The binder covered a surface of S-adenosylmethionine decarboxylase proenzyme from Pseudomonadota made up of a helix, a β-strand and neighbouring loop residues. It was a 126-residue nanobody whose first two complementarity-determining regions (CDR1 and CDR2) met the helix and its surroundings, while CDR3 ran along the strand.

Target sequence: MMQGAYSPGTHVILDFWDAVGLADFSFIASAMRDAARACSATVLDIRLHQFGGEGGVTGVALLAESHISIHTWPEMGYAALDVFMCGACDAQKAIEPLTHAFKPARHNITILTRGDV

Starting binder sequence: QVQLQESGGGLVMTGGSLRLSCAVSGRTDLLVAYAWFRQAPGKEREFVSGMSTLGDTTYSADSVKDRFTISRDKTKNTVYLQMNSLKPEDTAVYYCAAQDYTGNYYRGDFSNMDYWGQGTQVTVSS

The two are predicted to dock like this:
Amino acid sequence: MMQGAYSPGTHVILDFWDAVGLADFSFIASAMRDAARACSATVLDIRLHQFGGEGGVTGVALLAESHISIHTWPEMGYAALDVFMCGACDAQKAIEPLTHAFKPARHNITILTRGDV
Amino acid sequence: QVQLQESGGGLVMTGGSLRLSCAVSGRTDLLVAYAWFRQAPGKEREFVSGMSTLGDTTYSADSVKDRFTISRDKTKNTVYLQMNSLKPEDTAVYYCAAQDYTGNYYRGDFSNMDYWGQGTQVTVSS
């Protein structure tokens, strides 16, 4: 049982430029659920906050396997996301659905191993 | 990790058509773009046509834009190049290439391909 607890976590860092849907609260929540589903992760809760009318959105999807977070700047077309999952899950499977949902013209994606001891 | 294998090359008459195939294996869920390049003897390798996995938009070099079409069958993990109205100038080794999602990606930019096939010869005769 302890073998699973020592698997390194995978942390995917995503920067999206010229992306769409960044002020659409329900769209963002749906995209986060779809990304979690693609990773076979279990969503425990999604908490988002929108800054004034058409403002940016910040928030987190709490997962049994860890989390997905987002912060958007609709006025700049920029979104910062991260997907962190413990080693049994494949956080990289979130890349395709998130990228397809937000349709950035440019992205940077970094994958990190966490907890490598 | 990702492997690309081209097929379908050969000898064809001017004005003819040919369809190249590129079988893609490995972690295909991590690929953001596919492209075809070609290299004629004594010339530098040049971009022919490309597409991203993010939509339906395709891109082609001016010299082939009316004649060559890139496409993808996701269920077969295969990328195609349909070549019509072939000319002797199209004679080259054609390479399939793919780009990983990681790092920087710009829509329409195929200058940073991560994976390459071995190539398939296309010869267009008079």
């Amino acid at each position: 049982m302890m073998q699973g607890a020592y698997s390194p976590g995978t942390h995917v860092i995503l920067d999206f430029w010229d992306a769409v849907g960044l002020a659409d609260f329900s769209f963002i929540a749906s995209a986060m659920r779809d990304a979690a589903r693609a990773c076979s992760a279990t969503v425990l809760d999604i908490r988002l906050h929108q800054f004034g009318g058409e403002g940016g959105v910040t928030g987190v999807a709490l997962l049994a396997e860890s989390h997905i977070s987002i912060h958007t700047w609709p006025e700049m077309g920029y979104a910062a996301l991260d997907v962190f999952m413990c080693g049994a899950c494949d956080a990289q499977k979130a890349i395709e659905p998130l990228t397809h949902a937000f349709k950035p013209a440019r992205h940077n994606i970094t994958i990190l191993t966490r907890g490598d001891v | 990790q990702v492997q690309l294998q081209e097929s379908g090359g050969g000898l064809v008459m001017t004005g003819g058509s040919l369809r190249l195939s590129c079988a893609v294996s490995g972690r295909t869920d991590l690929l953001v773009a596919y492209a075809w390049f070609r290299q004629a003897p004594g010339k530098e390798r040049e971009f022919v046509s490309g597409m991203s996995t993010l939509g339906d938009t395709t891109y082609s070099a001016d010299s082939v834009k009316d004649r060559f079409t890139i496409s993808r069958d996701k269920t077969k993990n295969t990328v195609y190049l349909q070549m019509n109205s072939l000319k002797p100038e199209d004679t080259a080794v054609y390479y399939c290439a793919a780009q990983d999602y990681t790092g920087n990606y710009y829509r329409g930019d195929f200058s940073n391909m991560d994976y390459w096939g071995q190539g398939t010869q296309v010869t267009v005769s008079s």

Residues are numbered sequentially along each chain, without an antibody numbering scheme. All structures were predicted, and each outcome came from comparing modelled interfaces rather than from measurement. Each trial altered the best design so far, termed the parent sequence.

## Trial 1: Position 102

Applied to the parent sequence, Thr102Asn was predicted to disfavor binding strongly and was discarded. This CDR3 threonine had rested against target Ile111, whereas the variant could not be placed reliably on the target. Asparagine is more polar and lacks threonine's methyl group, so it may have been a poorer partner for isoleucine.

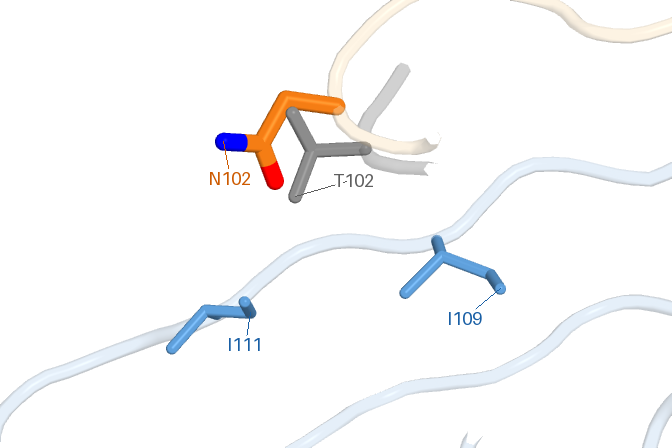
Thr102Asn overlaid on the parent's pose, with the old side chain gray, the new one orange, and target Ile109 and Ile111 blue. Dashes in these pictures mark polar contacts in a single prediction; the text goes by what most predictions agree on, which may be fewer bonds.

## Trial 2: Positions 54 and 103

The binder carrying Leu54Lys and Gly103Thr fell far below the parent sequence in predicted binding. Leu54 in CDR2 had touched Thr99 and His100 of the target helix, and Gly103 in CDR3 had shared a backbone hydrogen bond with target Ile109. No dependable complex emerged. Either a new charge against the helix or a branched side chain at the strand pairing could have been responsible.

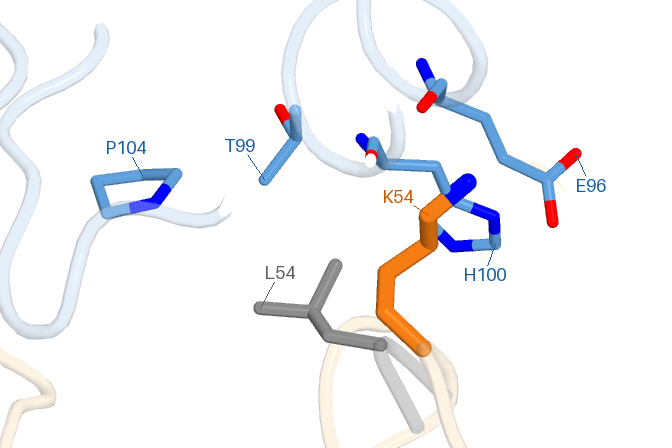
Leu54Lys overlaid on the parent's pose, beside target Glu96, Thr99, His100 and Pro104.

## Trial 3: Position 106

For Tyr106Phe, the computed binding verdict was strongly unfavorable. The CDR3 tyrosine had lain against target Arg106, and removing only its hydroxyl left the binder's placement uncertain. Since phenylalanine retains the aromatic ring, that contact did not explain so large a loss.

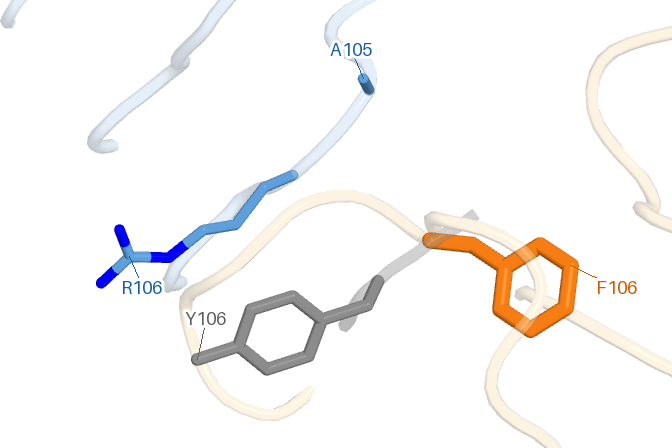
Tyr106Phe overlaid on the parent's pose, near target Ala105 and Arg106.

## Trial 4: Positions 55, 103, 104 and 113

Together, Gly55Asp, Gly103Thr, Asn104Thr and Met113Pro amounted to a large loss in predicted binding. Binder Gly55 and Met113 had made no consistent target contact, but Gly103 had paired with target Ile109, and Asn104 had touched and hydrogen-bonded to target Asn108. The variant had no well-defined binding mode. Disturbed strand pairing was plausible, although the proline could also have reshaped CDR3.

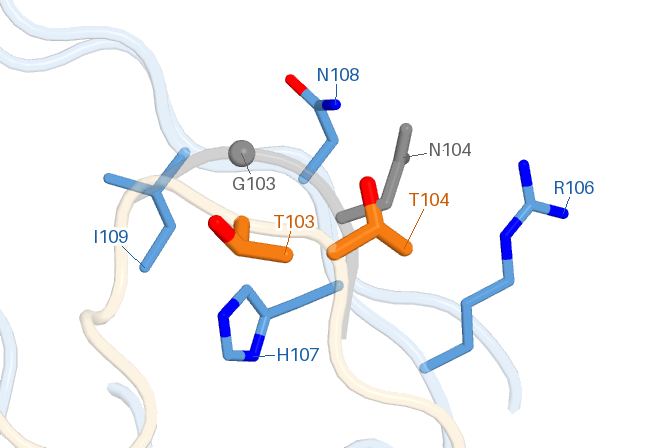
Gly103Thr and Asn104Thr overlaid on the parent's pose, along target Arg106 to Ile109.

## Trial 5: Positions 30 and 103

Introducing Leu30Thr and Gly103Pro strongly disfavored modelled binding. Leu30 in CDR1 had leaned on target Gln92, and the variant's contacts could not be assigned with confidence. Proline restricts the backbone and lacks an amide hydrogen, which may have spoiled the pairing with target Ile109, though its effect was not separated from that of shortening Leu30.

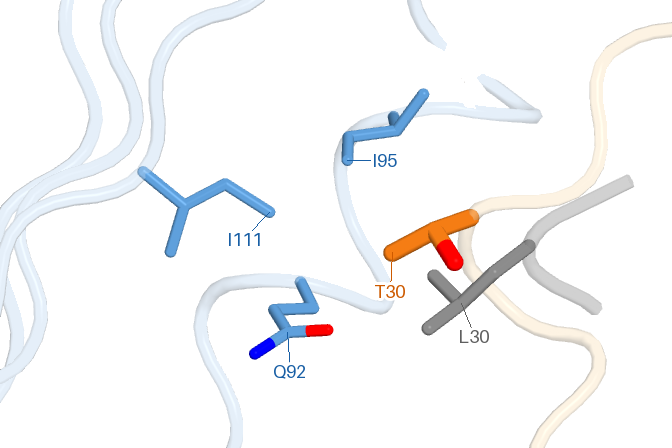
Leu30Thr with target Gln92, Ile95 and Ile111.

## Trial 6: Positions 30 and 53

With Leu30Ile and Thr53Val, the binder was predicted to underperform the parent sequence by a wide margin, and its position became uncertain. Binder Leu30 had contacted target Gln92, while Thr53 in CDR2 had formed a backbone-mediated hydrogen bond with target His100. Both changes roughly preserved size, suggesting that altered branching at 30 or the missing hydroxyl at 53 mattered.

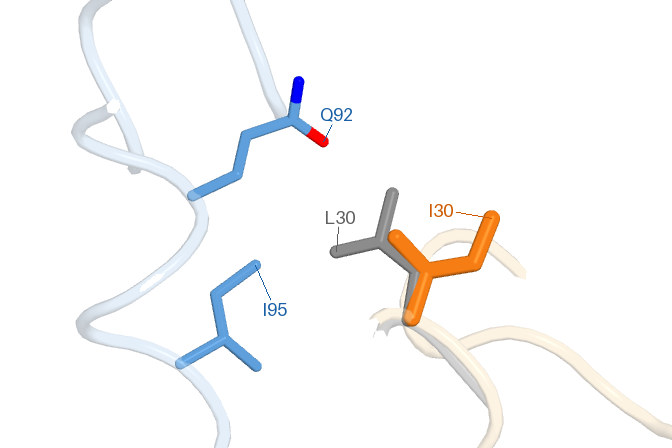
Leu30Ile overlaid on the parent's pose, beside target Gln92 and Ile95.

## Trial 7: Positions 105 and 106

For Tyr105Leu with Tyr106Arg, the predicted binding verdict was favorable, and both CDR3 changes were carried forward. Like the tyrosine before it, binder Leu105 lay against target His107 and paired with its backbone. Binder Arg106 kept contact with target Arg106, despite bringing two positive charges together.

Nearby, binder Asn104 gained a hydrogen bond to target Arg106 and exchanged its bond to target Asn108 for one involving the backbone. Binder Tyr101 stopped packing against target His107. The revised hydrogen bonding may have offset the repulsion, but neither change could be credited alone.

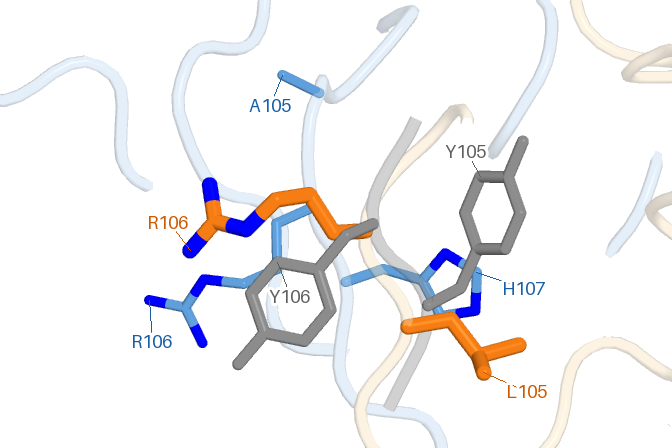
Tyr105Leu and Tyr106Arg with target Ala105, Arg106 and His107.

## Trial 8: Position 103

Applied to the new parent sequence, Gly103Asp was computed to disfavor binding severely and was rejected. The glycine's backbone bond to target Ile109 gave way to an unresolved interface. This single change implicated position 103 directly: the strand pairing may have left little room for a side chain, particularly a charged one, or required a conformation that glycine adopts most readily.

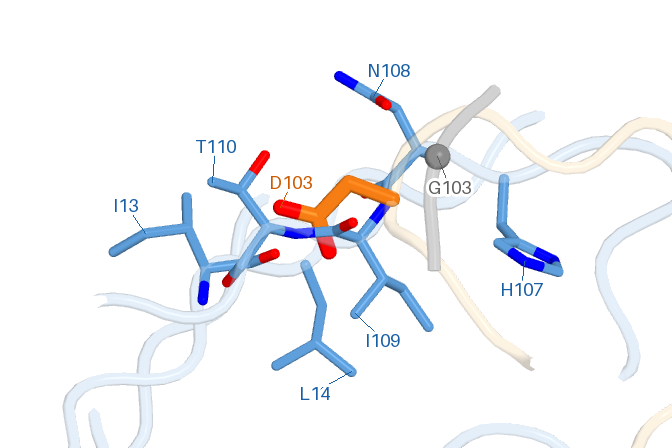
Gly103Asp overlaid on the parent's pose, among target Ile13, Leu14 and His107 to Thr110.

## Trial 9: Positions 27, 30, 103 and 104

The variant bearing Arg27Tyr, Leu30Ser, Gly103His and Asn104Lys trailed the parent sequence badly in predicted binding. In CDR1, Arg27 had formed a salt bridge with target Asp90 and Leu30 had met target Gln92. In CDR3, the replaced residues had bonded to target Arg106, Asn108 and Ile109. No trustworthy arrangement remained, and although losing the glycine might have sufficed, any of the changes could have contributed.

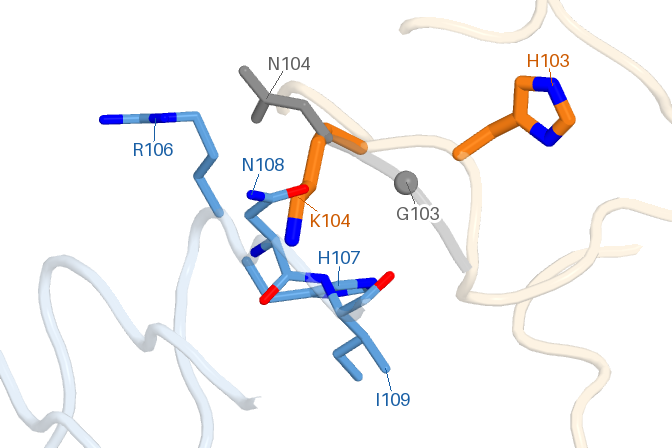
Asn104Lys and Gly103His overlaid on the parent's pose, along target Arg106 to Ile109.

## Trial 10: Positions 30 and 107

Leu30Thr with Arg107Gln was a heavy loser in modelled binding, yielding no reliable complex. Arg107 in CDR3 had paired with and rested on target Ala105, while also hydrogen-bonding to the backbone of target Lys103 and Pro104. The shorter, neutral glutamine may not have reached that loop, and threonine at binder position 30 may have covered target Gln92 less well.

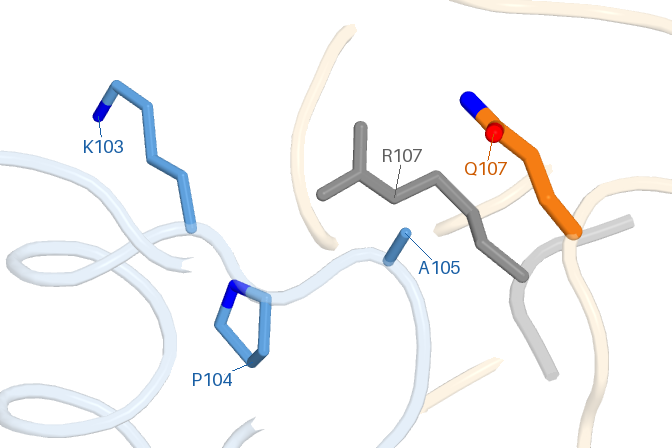
Arg107Gln overlaid on the parent's pose, near target Lys103, Pro104 and Ala105.

## Trial 11: Positions 53 and 107

Thr53Leu and Arg107Asn sharply disfavored predicted binding and left the interface undefined. Binder Thr53 had only grazed target His100, whereas Arg107 had engaged target Lys103 to Ala105. A second loss involving this arginine suggested that its length or charge was useful, although the bulkier leucine might equally have crowded the helix.

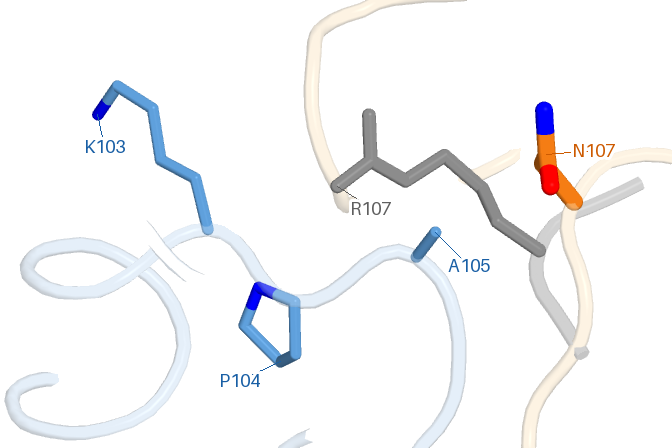
Arg107Asn overlaid on the parent's pose, near target Lys103, Pro104 and Ala105.

## Trial 12: Positions 27, 53, 54 and 105

The binder carrying Arg27Ser, Thr53Ser, Leu54Val and Leu105Arg outperformed the parent sequence in predicted binding and replaced it. In CDR2, Ser53 turned a marginal contact with target His100 into a hydrogen bond, and Val54 met target Lys103 where leucine had met Thr99 and His100. Binder Arg105 preserved both the packing and the backbone pairing with target His107.

Ser27 gave up the salt bridge to target Asp90, while binder Asp29 formed one with target Lys93. Binder Asn104 lost its bond to target Arg106. Smaller CDR2 side chains may have fitted the end of the helix better, but the gain belonged to the four changes collectively.

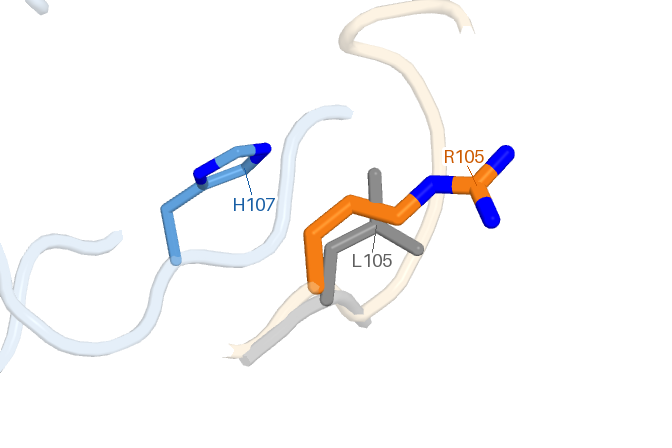
Leu105Arg with target His107.

## Trial 13: Position 27

For Ser27Arg, the computed binding verdict was favorable, and the change was retained. Serine had lacked a stable target partner, whereas arginine restored the salt bridge to target Asp90. The bridge from binder Asp29 to target Lys93 disappeared, suggesting that the two were alternatives and that arginine's was the more valuable. The preceding gain had therefore probably come despite Arg27Ser.

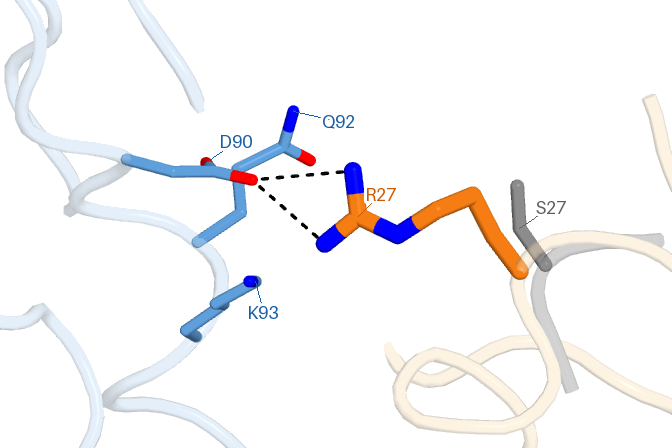
Ser27Arg with target Asp90, Gln92 and Lys93.

## Trial 14: Position 32

Val32Ala was judged about neutral for predicted binding, so the parent sequence kept its valine. This CDR1 residue had only brushed target His107, and alanine made no persistent contact. Binder Val54 gained contact with target Thr99 and His100, and binder Arg106 with target Arg106, without evident net benefit.

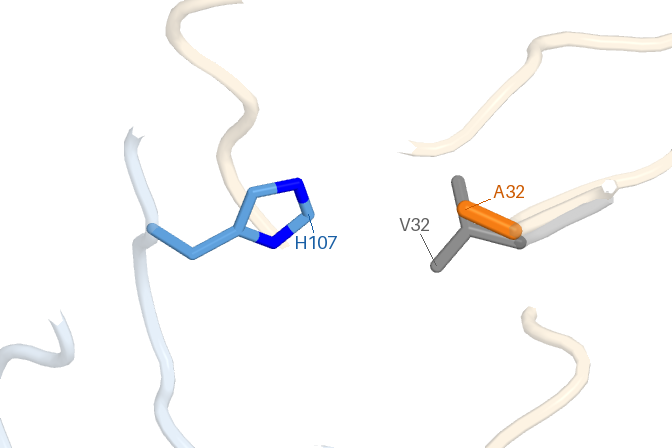
Val32Ala with target His107.

## Trial 15: Positions 103 and 105

Applied together, Gly103Arg and Arg105Leu were predicted to disfavor binding greatly. The original residues had paired with the backbone of target Ile109 and His107, respectively, but the variant could not be positioned securely. Because leucine at 105 had been accommodated in an earlier parent sequence, replacing the glycine was the likelier cause.

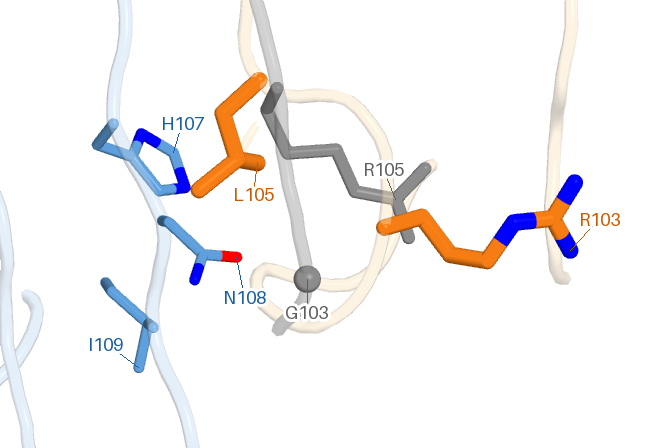
Arg105Leu and Gly103Arg overlaid on the parent's pose, along target His107, Asn108 and Ile109.

## Trial 16: Positions 101 and 106

With Tyr101Asn and Arg106Trp, the binder fell far short of the parent sequence in predicted binding, and its contacts became uncertain. Tyr101 in CDR3 had bridged helix and strand, lying against target Ile95, Glu96, Thr99 and Ile109 and hydrogen-bonding with His100 and His107. Asparagine was probably too small to fill that space. Tryptophan removed a like charge near target Arg106 but added bulk, and its own effect remained unknown.

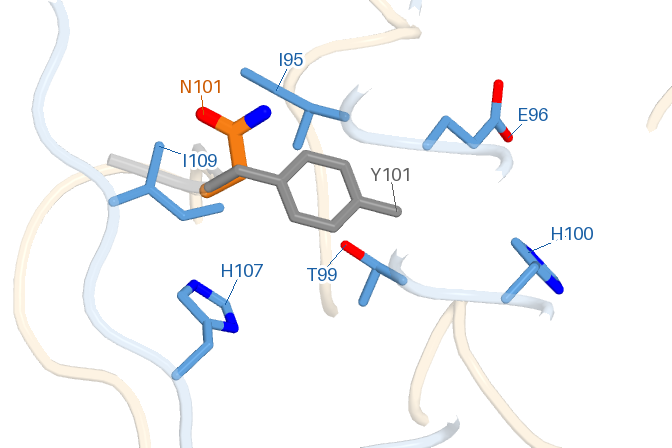
Tyr101Asn with target Ile95, Glu96, Thr99, His100, His107 and Ile109.

## Preferences of the target surface

The best design came from trial 13 and far surpassed the starting binder in predicted binding, with a confidently modelled interface. It differed from the start by Thr53Ser, Leu54Val, Tyr105Arg and Tyr106Arg.

Final binder sequence: QVQLQESGGGLVMTGGSLRLSCAVSGRTDLLVAYAWFRQAPGKEREFVSGMSSVGDTTYSADSVKDRFTISRDKTKNTVYLQMNSLKPEDTAVYYCAAQDYTGNRRRGDFSNMDYWGQGTQVTVSS

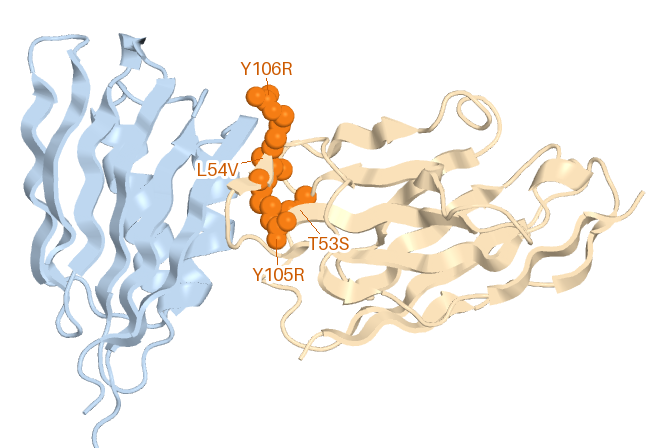
The final complex, with the target pale blue, the binder pale orange and side chains that differ from the start as orange spheres.

The predictions favored a CDR3 that paired with the target strand through the backbone of binder positions 103, 105 and 107. They favored glycine at 103, where every variant with a replacement fared far worse, and threonine over asparagine at 102, against target Ile111. A large aromatic at 101, asparagine at 104 and arginine at 107 also appeared worth keeping, although these were only changed in combination. Positions 105 and 106 both accommodated arginine.

Around the helix, the predictions favored a long, positive side chain at binder position 27 to reach target Asp90. With less certainty, they supported leucine at 30 against target Gln92, a small hydroxyl-bearing residue at 53 for target His100, and a compact hydrophobic one at 54 beside target Lys103. They argued against adding a side chain at binder position 103, shortening those at 101 or 107, and assuming that a conservative change such as Tyr106Phe would be harmless.